This tutorial's target is the Carrier domain-containing protein from Bacillales, and its binder is a nanobody; residues in both are numbered sequentially along the chains shown.

Target sequence: MSEQNIKEILRNIILEITEVEDLKDDENFVEDLGVDSMMTIEIVARIEKAFKIEVPESYLTQFTDLNQTYISVKEIMTK

Starting binder sequence: QVQLQESGGGLVQPGGSLRLSCAASGTPLSTVRVGWYRQAPGKERELVASIFRGGRTRYAESVEGRFTISRDNVKNTLYLQMNSLKPEDTAMYYCRDFKTRSWGQGTQVTVSS

Backbone model:
């Protein structure tokens, strides 16, 4: 799966859950997009299903924006 | 261009109620996620409540059970009914359109005896 496709899959997950439009890669999920703890759980579940991975709890604090989420997912996929 | 105008703030005693309004132009509020934020002096803005396109609502834990978000699609207006107000609810309240990321100018709510 290409790096471009990974980021776009993540973008679509965020867009669907937050119901924002035109997501900027550095917009903060909590502060800018209004993501709460239940939405975070839903985001993680969608990511785990889309990429067939398990997200370690230690990575949850790194899901702050699309860029950081992309970096973290790539790291998880390559371990 | 989206314009948002908040109103309904004021001074109220603890235990009192207020209803905030946010009149919108430039976007039908029924088609976007909209919400209320607040900012107390010296603190970051925090999301208080939002209503999603399908009508699902979400609330900050600190206001759940006391505040109710709603919208009137005919008047294109967002509301926040605030009951059982506490001093810690004192803040400038802003409405936000999550599609355009637009903010209103704010309306002050002060809860003090």
């Amino acid at each position: 799966m290409s790096e471009q496709n990974i980021k776009e899959i993540l973008r679509n997950i965020i867009l669907e859950i937050t119901e924002v439009e035109d997501l900027k890669d550095d917009e903060n999920f909590v502060e800018d997009l209004g993501v709460d703890s239940m939405m975070t759980i839903e985001i993680v579940a969608r990511i785990e299903k889309a990429f067939k991975i398990e997200v370690p709890e230690s990575y949850l604090t790194q899901f702050t924006d699309l860029n950081q989420t992309y970096i973290s997912v790539k790291e998880i996929m390559t371990k | 261009q989206v314009q948002l105008q908040e109103s309904g703030g004021g001074l109220v005693q603890p235990g009192g109620s207020l209803r905030l309004s946010c009149a919108a132009s430039g976007t039908p509020l029924s088609t976007v996620r909209v919400g209320w934020y607040r900012q107390a002096p010296g603190k970051e803005r925090e999301l208080v409540a939002s209503i999603f396109r399908g009508g699902r609502t979400r609330y900050a834990e600190s206001v759940e059970g006391r505040f109710t978000i709603s919208r009137d699609n005919v008047k294109n207006t967002l509301y926040l009914q605030m009951n059982s107000l506490k001093p810690e609810d004192t803040a400038m309240y802003y409405c936000r359109d999550f599609k355009t990321r637009s903010w209103g100018q704010g309306t002050q709510v002060t809860v003090s005896s």

No laboratory measurements inform what follows: the structures and the effects on binding are all computational predictions.

Take the starting nanobody as the baseline. What happens with F52M/R101N, which changes Phe52 in CDR2 and Arg101 in CDR3?

Prediction: predicted affinity is lower, so the baseline stays. In the baseline, binder Phe52 packs against target Glu19 and Met39. Binder Arg101 packs on Val20, hydrogen-bonds to the backbone of Glu21 and forms a salt bridge with Glu27. The mutant's contacts are not confidently modelled. Asparagine has no charge to offer Glu27, which may contribute, but the two mutations are not separated.

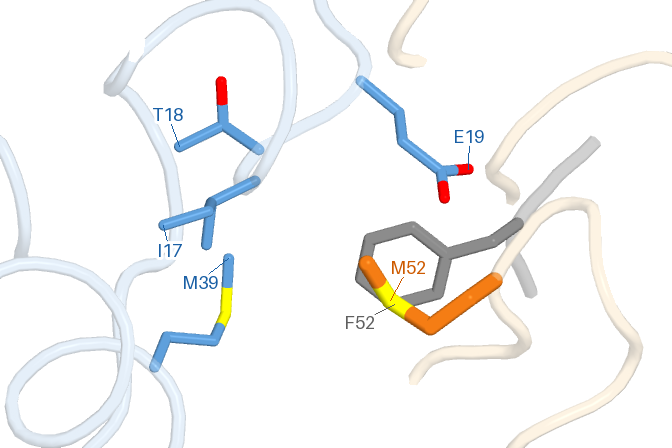
Close-up of F52M, with the old side chain in gray, the new one in orange and target residues Ile17, Thr18, Glu19 and Met39 in blue. The close-ups each come from a single predicted structure, whose polar contacts are dashed; the text follows the consensus of the predictions, so the two can differ.

How does the same baseline respond to R33L/F98Y, one mutation in CDR1 and one in CDR3?

Prediction: this mutant also has lower predicted affinity, and neither mutation is kept. Baseline Arg33 hydrogen-bonds through its side chain to the backbone of target Thr18, Leu33 and Gly34, while Phe98 packs on Val20 and Leu33. No reliable placement is available for the new side chains. Leucine cannot make arginine's hydrogen bonds, a plausible cost, although F98Y may matter too.

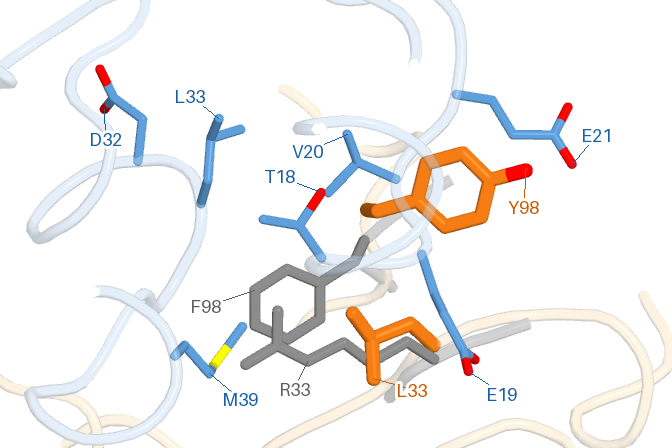
Close-up of R33L and F98Y, laid onto the earlier design's pose, near target residues Thr18, Val20, Leu33 and Met39.

Now consider three CDR3 mutations together, R96Y/F98L/R101F. Does the mutant gain or lose?

Prediction: it loses, with predicted affinity lower than the baseline's. Arg96 starts with a side-chain hydrogen bond to the backbone of target Asp32, Phe98 packs on Val20 and Leu33, and Arg101 pairs with Glu27 besides its contacts at Val20 and Glu21. The model does not settle the replacements' contacts. Two positive charges disappear beside an acidic stretch of target, which probably hurts, but no single mutation can be blamed. The baseline is unchanged.

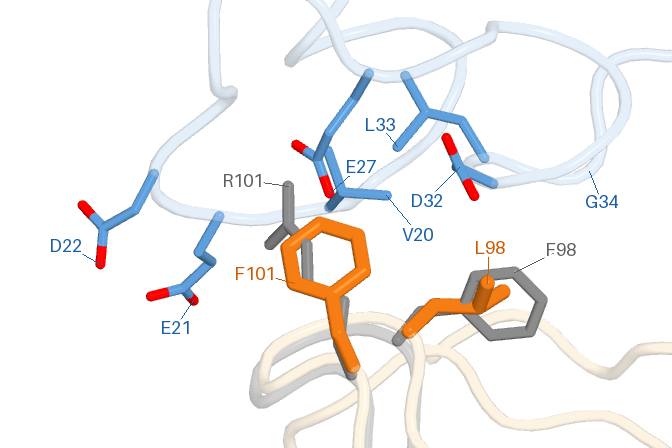
Close-up of R101F and F98L, laid onto the earlier design's pose, near target residues Val20, Glu21, Glu27 and Leu33.

What if CDR3 instead carries K99R/R101G?

Prediction: lower predicted affinity again, and the baseline remains in place. Lys99 packs on target Glu21 in the baseline, and Arg101 holds the salt bridge with Glu27. The mutant's own contacts are uncertain. Because K99R keeps a positive charge while R101G removes one, the glycine is the likelier source of the loss, though this mutant does not prove it.

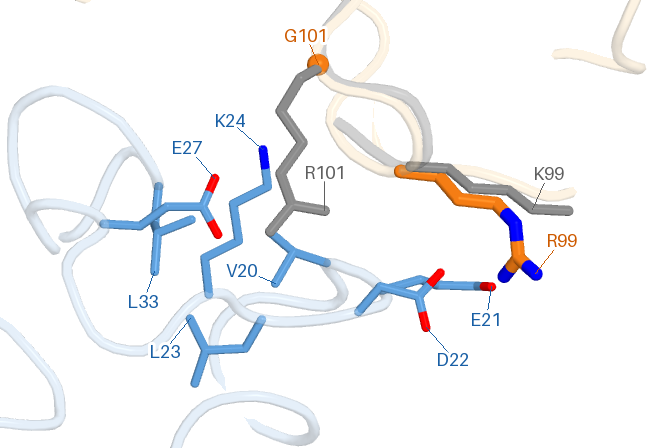
Close-up of R101G and K99R, laid onto the earlier design's pose, near target residues Val20, Glu21 and Glu27.

A single mutation comes next: R53S in CDR2. Where does it leave the binder?

Prediction: predicted affinity is about the same, so the baseline keeps Arg53. That arginine makes a backbone hydrogen bond to target Glu19, packs on it and forms a salt bridge with it. Ser53 keeps the backbone hydrogen bond and adds another hydrogen bond to Glu19, while Phe98 no longer packs on Val20. Serine's small polar side chain seems able to stand in for the lost charge here.

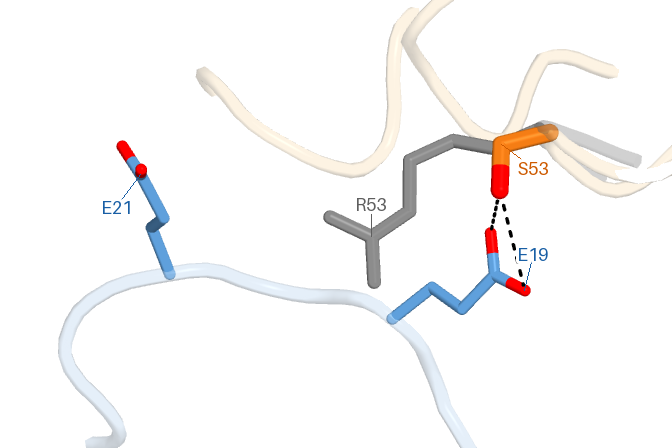
Close-up of R53S, with target residues Glu19 and Glu21.

How about R33L/R53N/K99Y, which touches all three binding loops?

Prediction: the mutant comes out with lower predicted affinity, and the baseline does not move. Before mutation, Arg33 bonds to the target backbone at Thr18, Leu33 and Gly34, Arg53 engages Glu19 and Lys99 packs on Glu21. How the new residues would sit is unclear. All three mutations remove positive charge facing a target rich in acidic residues, a likely handicap, but their separate shares are unknown.

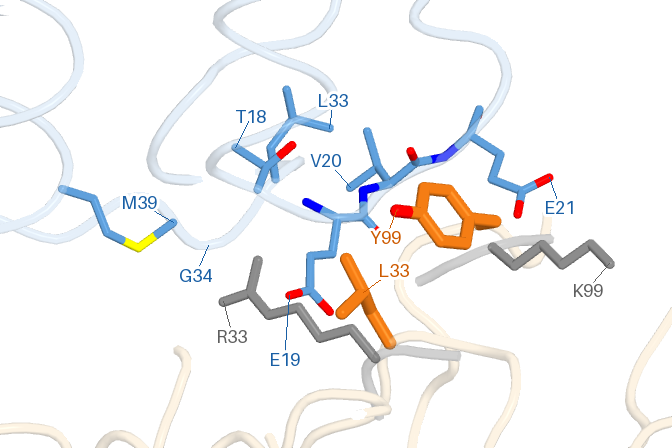
Close-up of R33L and K99Y, laid onto the earlier design's pose, near target residues Thr18, Glu21, Leu33 and Gly34.

Back in CDR3, what does F98I/R101G do?

Prediction: predicted affinity drops below the baseline, which is retained. Phe98 packs on target Val20 and Leu33, and Arg101 reaches Val20, the backbone of Glu21 and the charge of Glu27. Neither replacement has a trustworthy set of contacts. Isoleucine is still hydrophobic, whereas glycine has no side chain to pair with Glu27, so losing the arginine is a reasonable suspect, not a demonstrated cause.

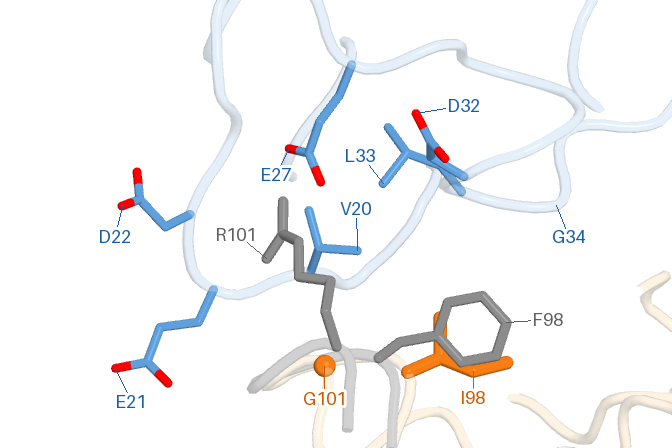
Close-up of R101G and F98I, near target residues Val20, Glu21, Glu27 and Leu33.

And R96I/R101H, two more mutations in CDR3?

Prediction: here too the predicted affinity is lower, and both arginines stay in the baseline. Arg96 bonds to the backbone of target Asp32, and Arg101 makes its salt bridge with Glu27. The modelled contacts of the mutant are not dependable. Isoleucine cannot hydrogen-bond through its side chain, and histidine is usually a weaker positive charge than arginine; either change could contribute.

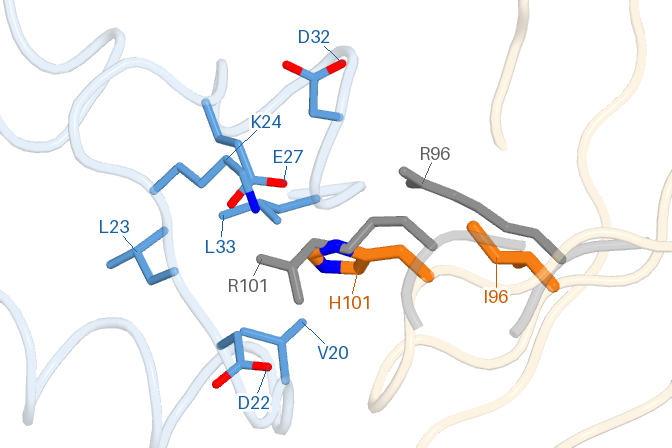
Close-up of R101H and R96I, laid onto the earlier design's pose, near target residues Val20, Glu27, Asp32 and Leu33.

What follows when R53S in CDR2 is combined with F98M and K99S in CDR3, as R53S/F98M/K99S?

Prediction: predicted affinity is far higher, and all three mutations enter the new baseline. Ser53 again makes two hydrogen bonds to target Glu19, one through its backbone. Met98 only grazes Val20, Leu33 and Gly34, where Phe98 packed on the first two. Ser99 replaces packing on Glu21 with a side-chain hydrogen bond to the backbone of Glu19 and a backbone-to-backbone bond with Glu21. Elsewhere, Arg33 gains packing on Met39 but loses its bond to Thr18, and Arg101 loses its bond to the Glu21 backbone. Since R53S alone changes little, the gain probably needs one or both CDR3 mutations; which one is not isolated.

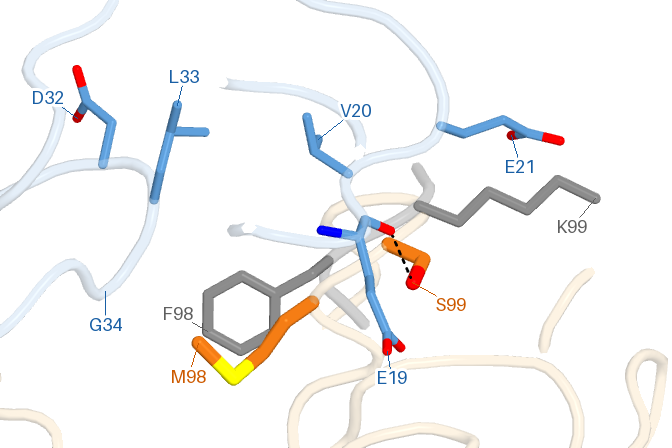
Close-up of F98M and K99S, near target residues Glu19, Val20, Glu21 and Leu33.

With that baseline, what is the effect of S53G/R56G/R58N, all in CDR2?

Prediction: predicted affinity is far lower, so none of these mutations is adopted. Ser53 bonds to target Glu19, Arg56 forms a salt bridge with Glu42, and Arg58 forms one with Asp36 while packing on Met38. The mutant's interface is poorly defined. Removing two positive charges that face acidic partners likely costs binding, but the serine is lost at the same time.

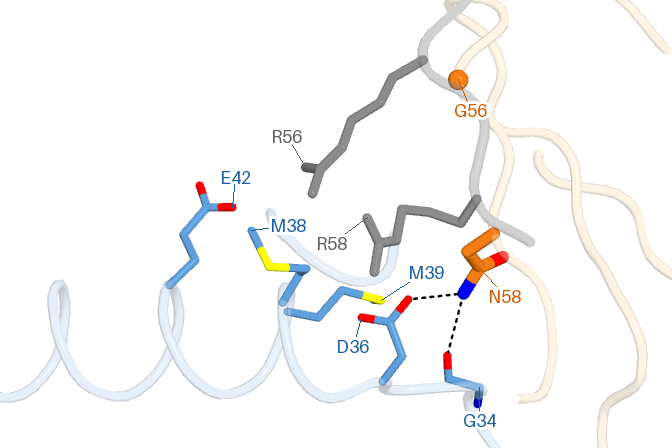
Close-up of R58N and R56G, near target residues Asp36, Met38 and Glu42.

Suppose CDR3 takes S99K/R101G. Which way does the mutant go?

Prediction: a large fall in predicted affinity, leaving the baseline as before. Lys99 keeps the backbone bond with target Glu21 but loses serine's side-chain bond to the Glu19 backbone. Gly101 barely meets Glu21, whereas Arg101 bonds to the Asp22 backbone and pairs with Glu27. The whole pose shifts: Arg33 and Phe52 pick up contacts at Thr18 and Glu19, while packing on Met39 and Gly34 is lost. The missing salt bridge is a likely part of the cost, though S99K may share it.

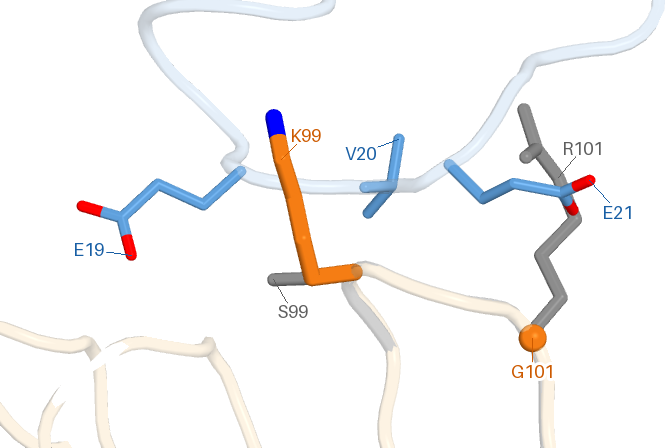
Close-up of R101G and S99K, with the old binder laid onto the new pose, near target residues Glu19, Val20 and Glu21.

What does F52E, alone in CDR2, do to the baseline?

Prediction: predicted affinity is far lower, and Phe52 stays. Phe52 packs on target Glu19 and Met39; the glutamate has no clear modelled placement. A negative charge beside Glu19 probably repels, and glutamate is also a poor match for Met39's hydrophobic surface.

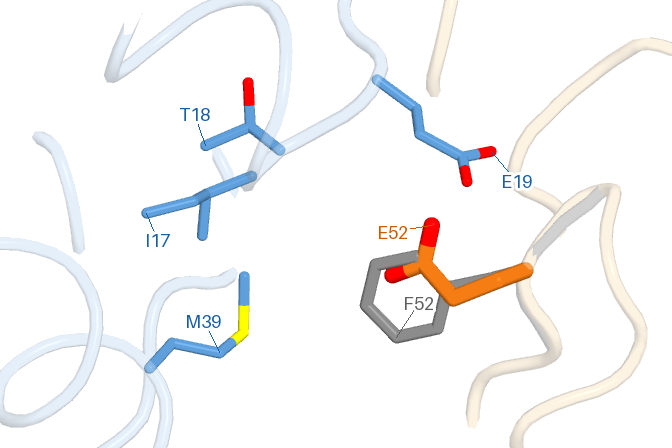
Close-up of F52E, laid onto the earlier design's pose, near target residues Ile17, Thr18, Glu19 and Met39.

One position along, how does S53A fare?

Prediction: much worse than the baseline in predicted affinity, so Ser53 is kept. Ala53 retains the backbone hydrogen bond to target Glu19 but loses the second one. With a change this small made alone, serine's polar hydroxyl appears to be worth a great deal in this setting.

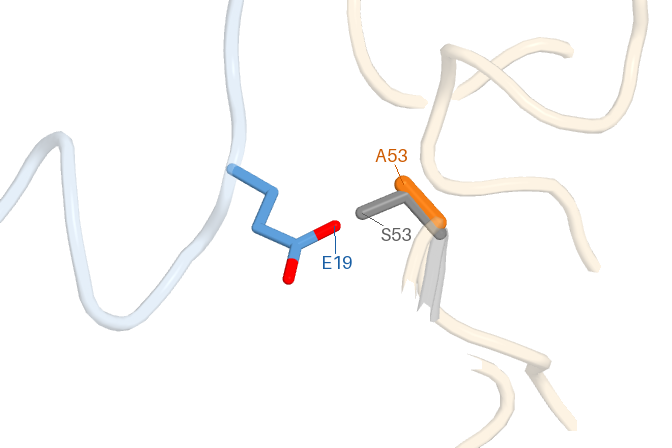
Close-up of S53A, with target residue Glu19.

If polarity matters there, is S53N, which brings a larger polar side chain, a fair exchange?

Prediction: no, predicted affinity is again far lower, and the baseline holds. Serine's two hydrogen bonds to target Glu19 give way to an arrangement the model cannot place with confidence. Asparagine can hydrogen-bond too, so polarity alone does not seem sufficient; its greater size may be the difficulty.

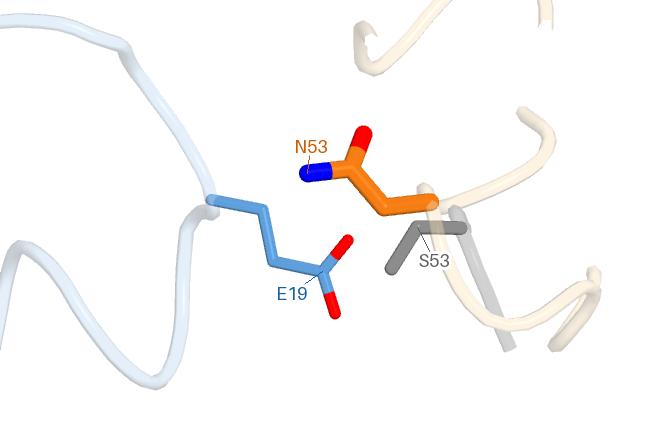
Close-up of S53N, with target residue Glu19.

What does T100K bring to CDR3?

Prediction: higher predicted affinity, and Lys100 joins the baseline. Thr100 packs on target Glu21; Lys100 still does, and adds a salt bridge with it. Arg101 also gains a salt bridge with Asp22. Placing a positive charge next to an acidic residue is the likely reason for the improvement.

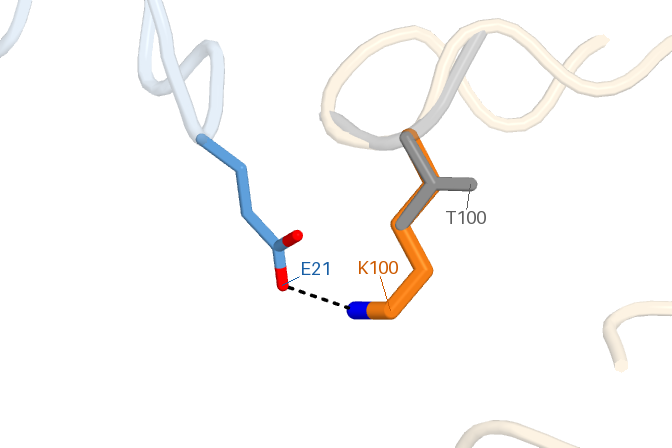
Close-up of T100K, with target residue Glu21.

Returning to CDR2, what becomes of the baseline with R58P?

Prediction: predicted affinity falls far below it, so the arginine remains. Arg58 forms a salt bridge with target Asp36 and packs on Met38, and proline's contacts are unresolved. Proline carries no charge to answer Asp36, which probably accounts for at least part of the loss.

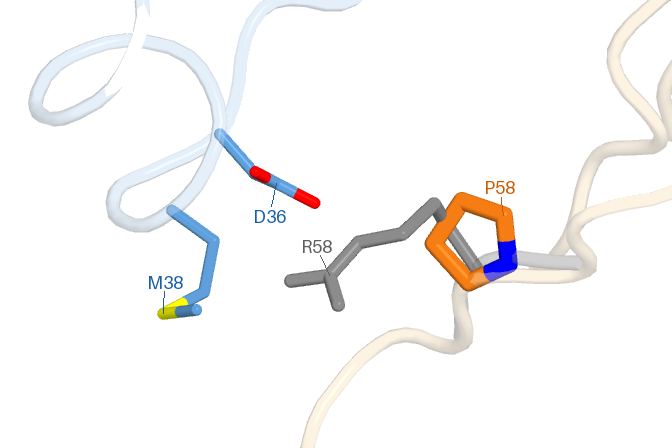
Close-up of R58P, laid onto the earlier design's pose, with target residues Asp36 and Met38.

Can V34M/G54A, in CDR1 and CDR2, matter when both residues lie at or beyond the edge of the contact area?

Prediction: yes, predicted affinity is higher, and both mutations are carried forward. Residue 34 has no lasting contact with the target before or after. Gly54 lightly meets target Glu19, and Ala54 does not. Lys100 even stops packing on Glu21. The contacts do not explain the gain, nor show which mutation supplies it.

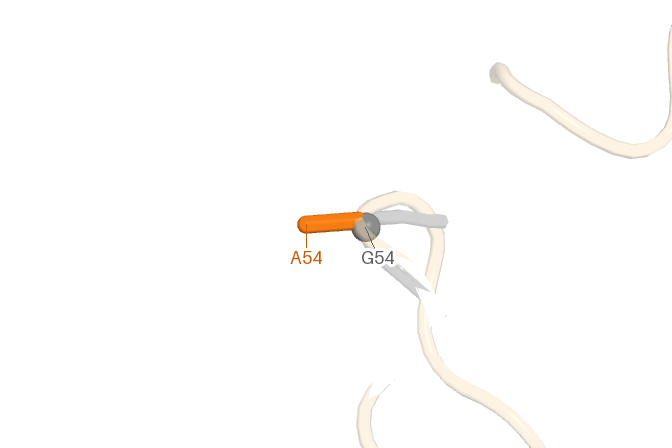
Close-up of G54A, with no target residue close enough to be drawn.

What about T31R/R56I/R101G, spread over the three loops?

Prediction: predicted affinity is far lower, and the baseline is left alone. Position 31 has no steady target contact either way. Ile56 loses arginine's salt bridge with target Glu42, and Gly101 loses the Asp22 backbone bond and the Glu27 salt bridge. Arg33 and Arg58 also stop packing on Met39 and Met38. The lost charge pairs are the probable cause, in proportions this mutant cannot reveal.

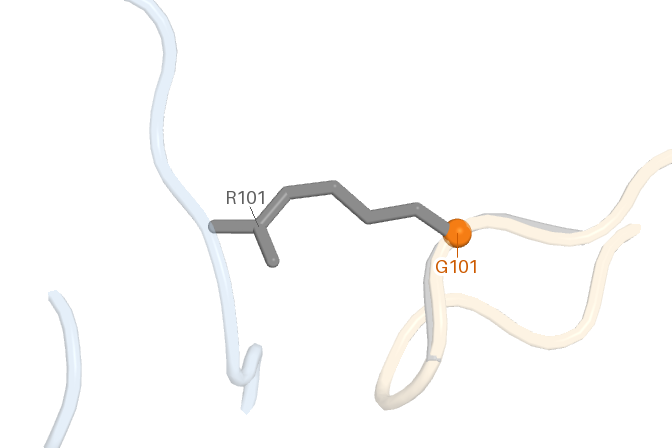
Close-up of R101G, with the old binder laid onto the new pose and no target residue close enough to be drawn.

Finally, does L29V in CDR1 shift the balance?

Prediction: hardly at all; predicted affinity is about the same, and Leu29 stays. Neither residue steadily meets the target. Nearby contacts rearrange: Arg33 packs on target Glu19, Arg101 packs on Val20, and Ser99's side chain bonds to the backbone of Glu21 rather than Glu19. These exchanges seem to offset one another.

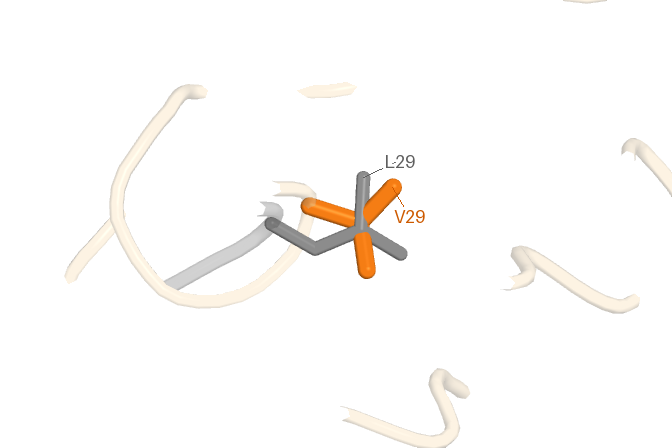
Close-up of L29V, with no target residue close enough to be drawn.

The best design overall is therefore the baseline carrying V34M/R53S/G54A/F98M/K99S/T100K, with predicted affinity far higher than the starting nanobody's.

Final binder sequence: QVQLQESGGGLVQPGGSLRLSCAASGTPLSTVRMGWYRQAPGKERELVASIFSAGRTRYAESVEGRFTISRDNVKNTLYLQMNSLKPEDTAMYYCRDMSKRSWGQGTQVTVSS

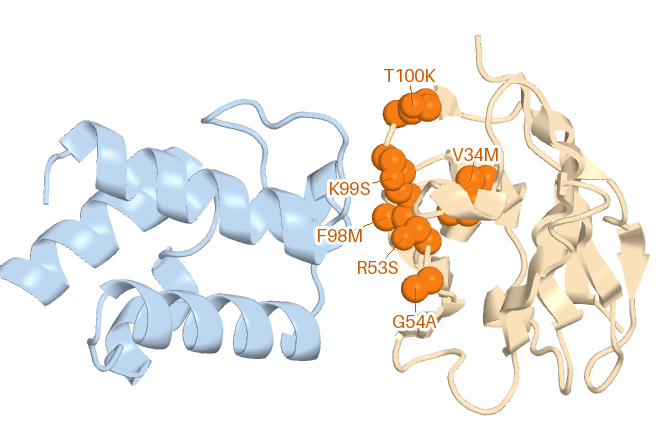
The whole final complex, with the target in pale blue, the binder in pale orange and the side chains that differ from the start as orange spheres.

What does this target want from a binder? The predictions favor positive side chains set against its acidic residues. Lys100 facing Glu21 and Arg58 facing Asp36 have the clearest support, since each is tested by a mutation made alone. Arg101, near Asp22 and Glu27, and Arg56, near Glu42, look important too, but every mutant that removes them changes something else as well. The same caution applies to Arg33 and Arg96, whose side chains bond to the target's backbone.

Charge is not the answer everywhere. At position 53 the predictions favor a small side chain that can hydrogen-bond to Glu19: in the improved binder, alanine and asparagine are both much worse than serine. Serine at 99 belongs to the most successful combination, although its own contribution is not isolated. At 52, a hydrophobic residue suits Glu19 and Met39, and a negative charge is best avoided; methionine there is tested only alongside the loss of Arg101, so it remains open. Position 98 tolerates methionine in a strong design, without proof that methionine itself helps.

The predictions therefore advise against stripping arginines from this interface or adding acidic residues to it. Framework Glu44, which sits close to target Glu31 with the same charge, is a possible weakness that no mutant here examines. And V34M/G54A is a reminder that mutations with little or no direct contact can still change the prediction, for reasons the contacts do not show.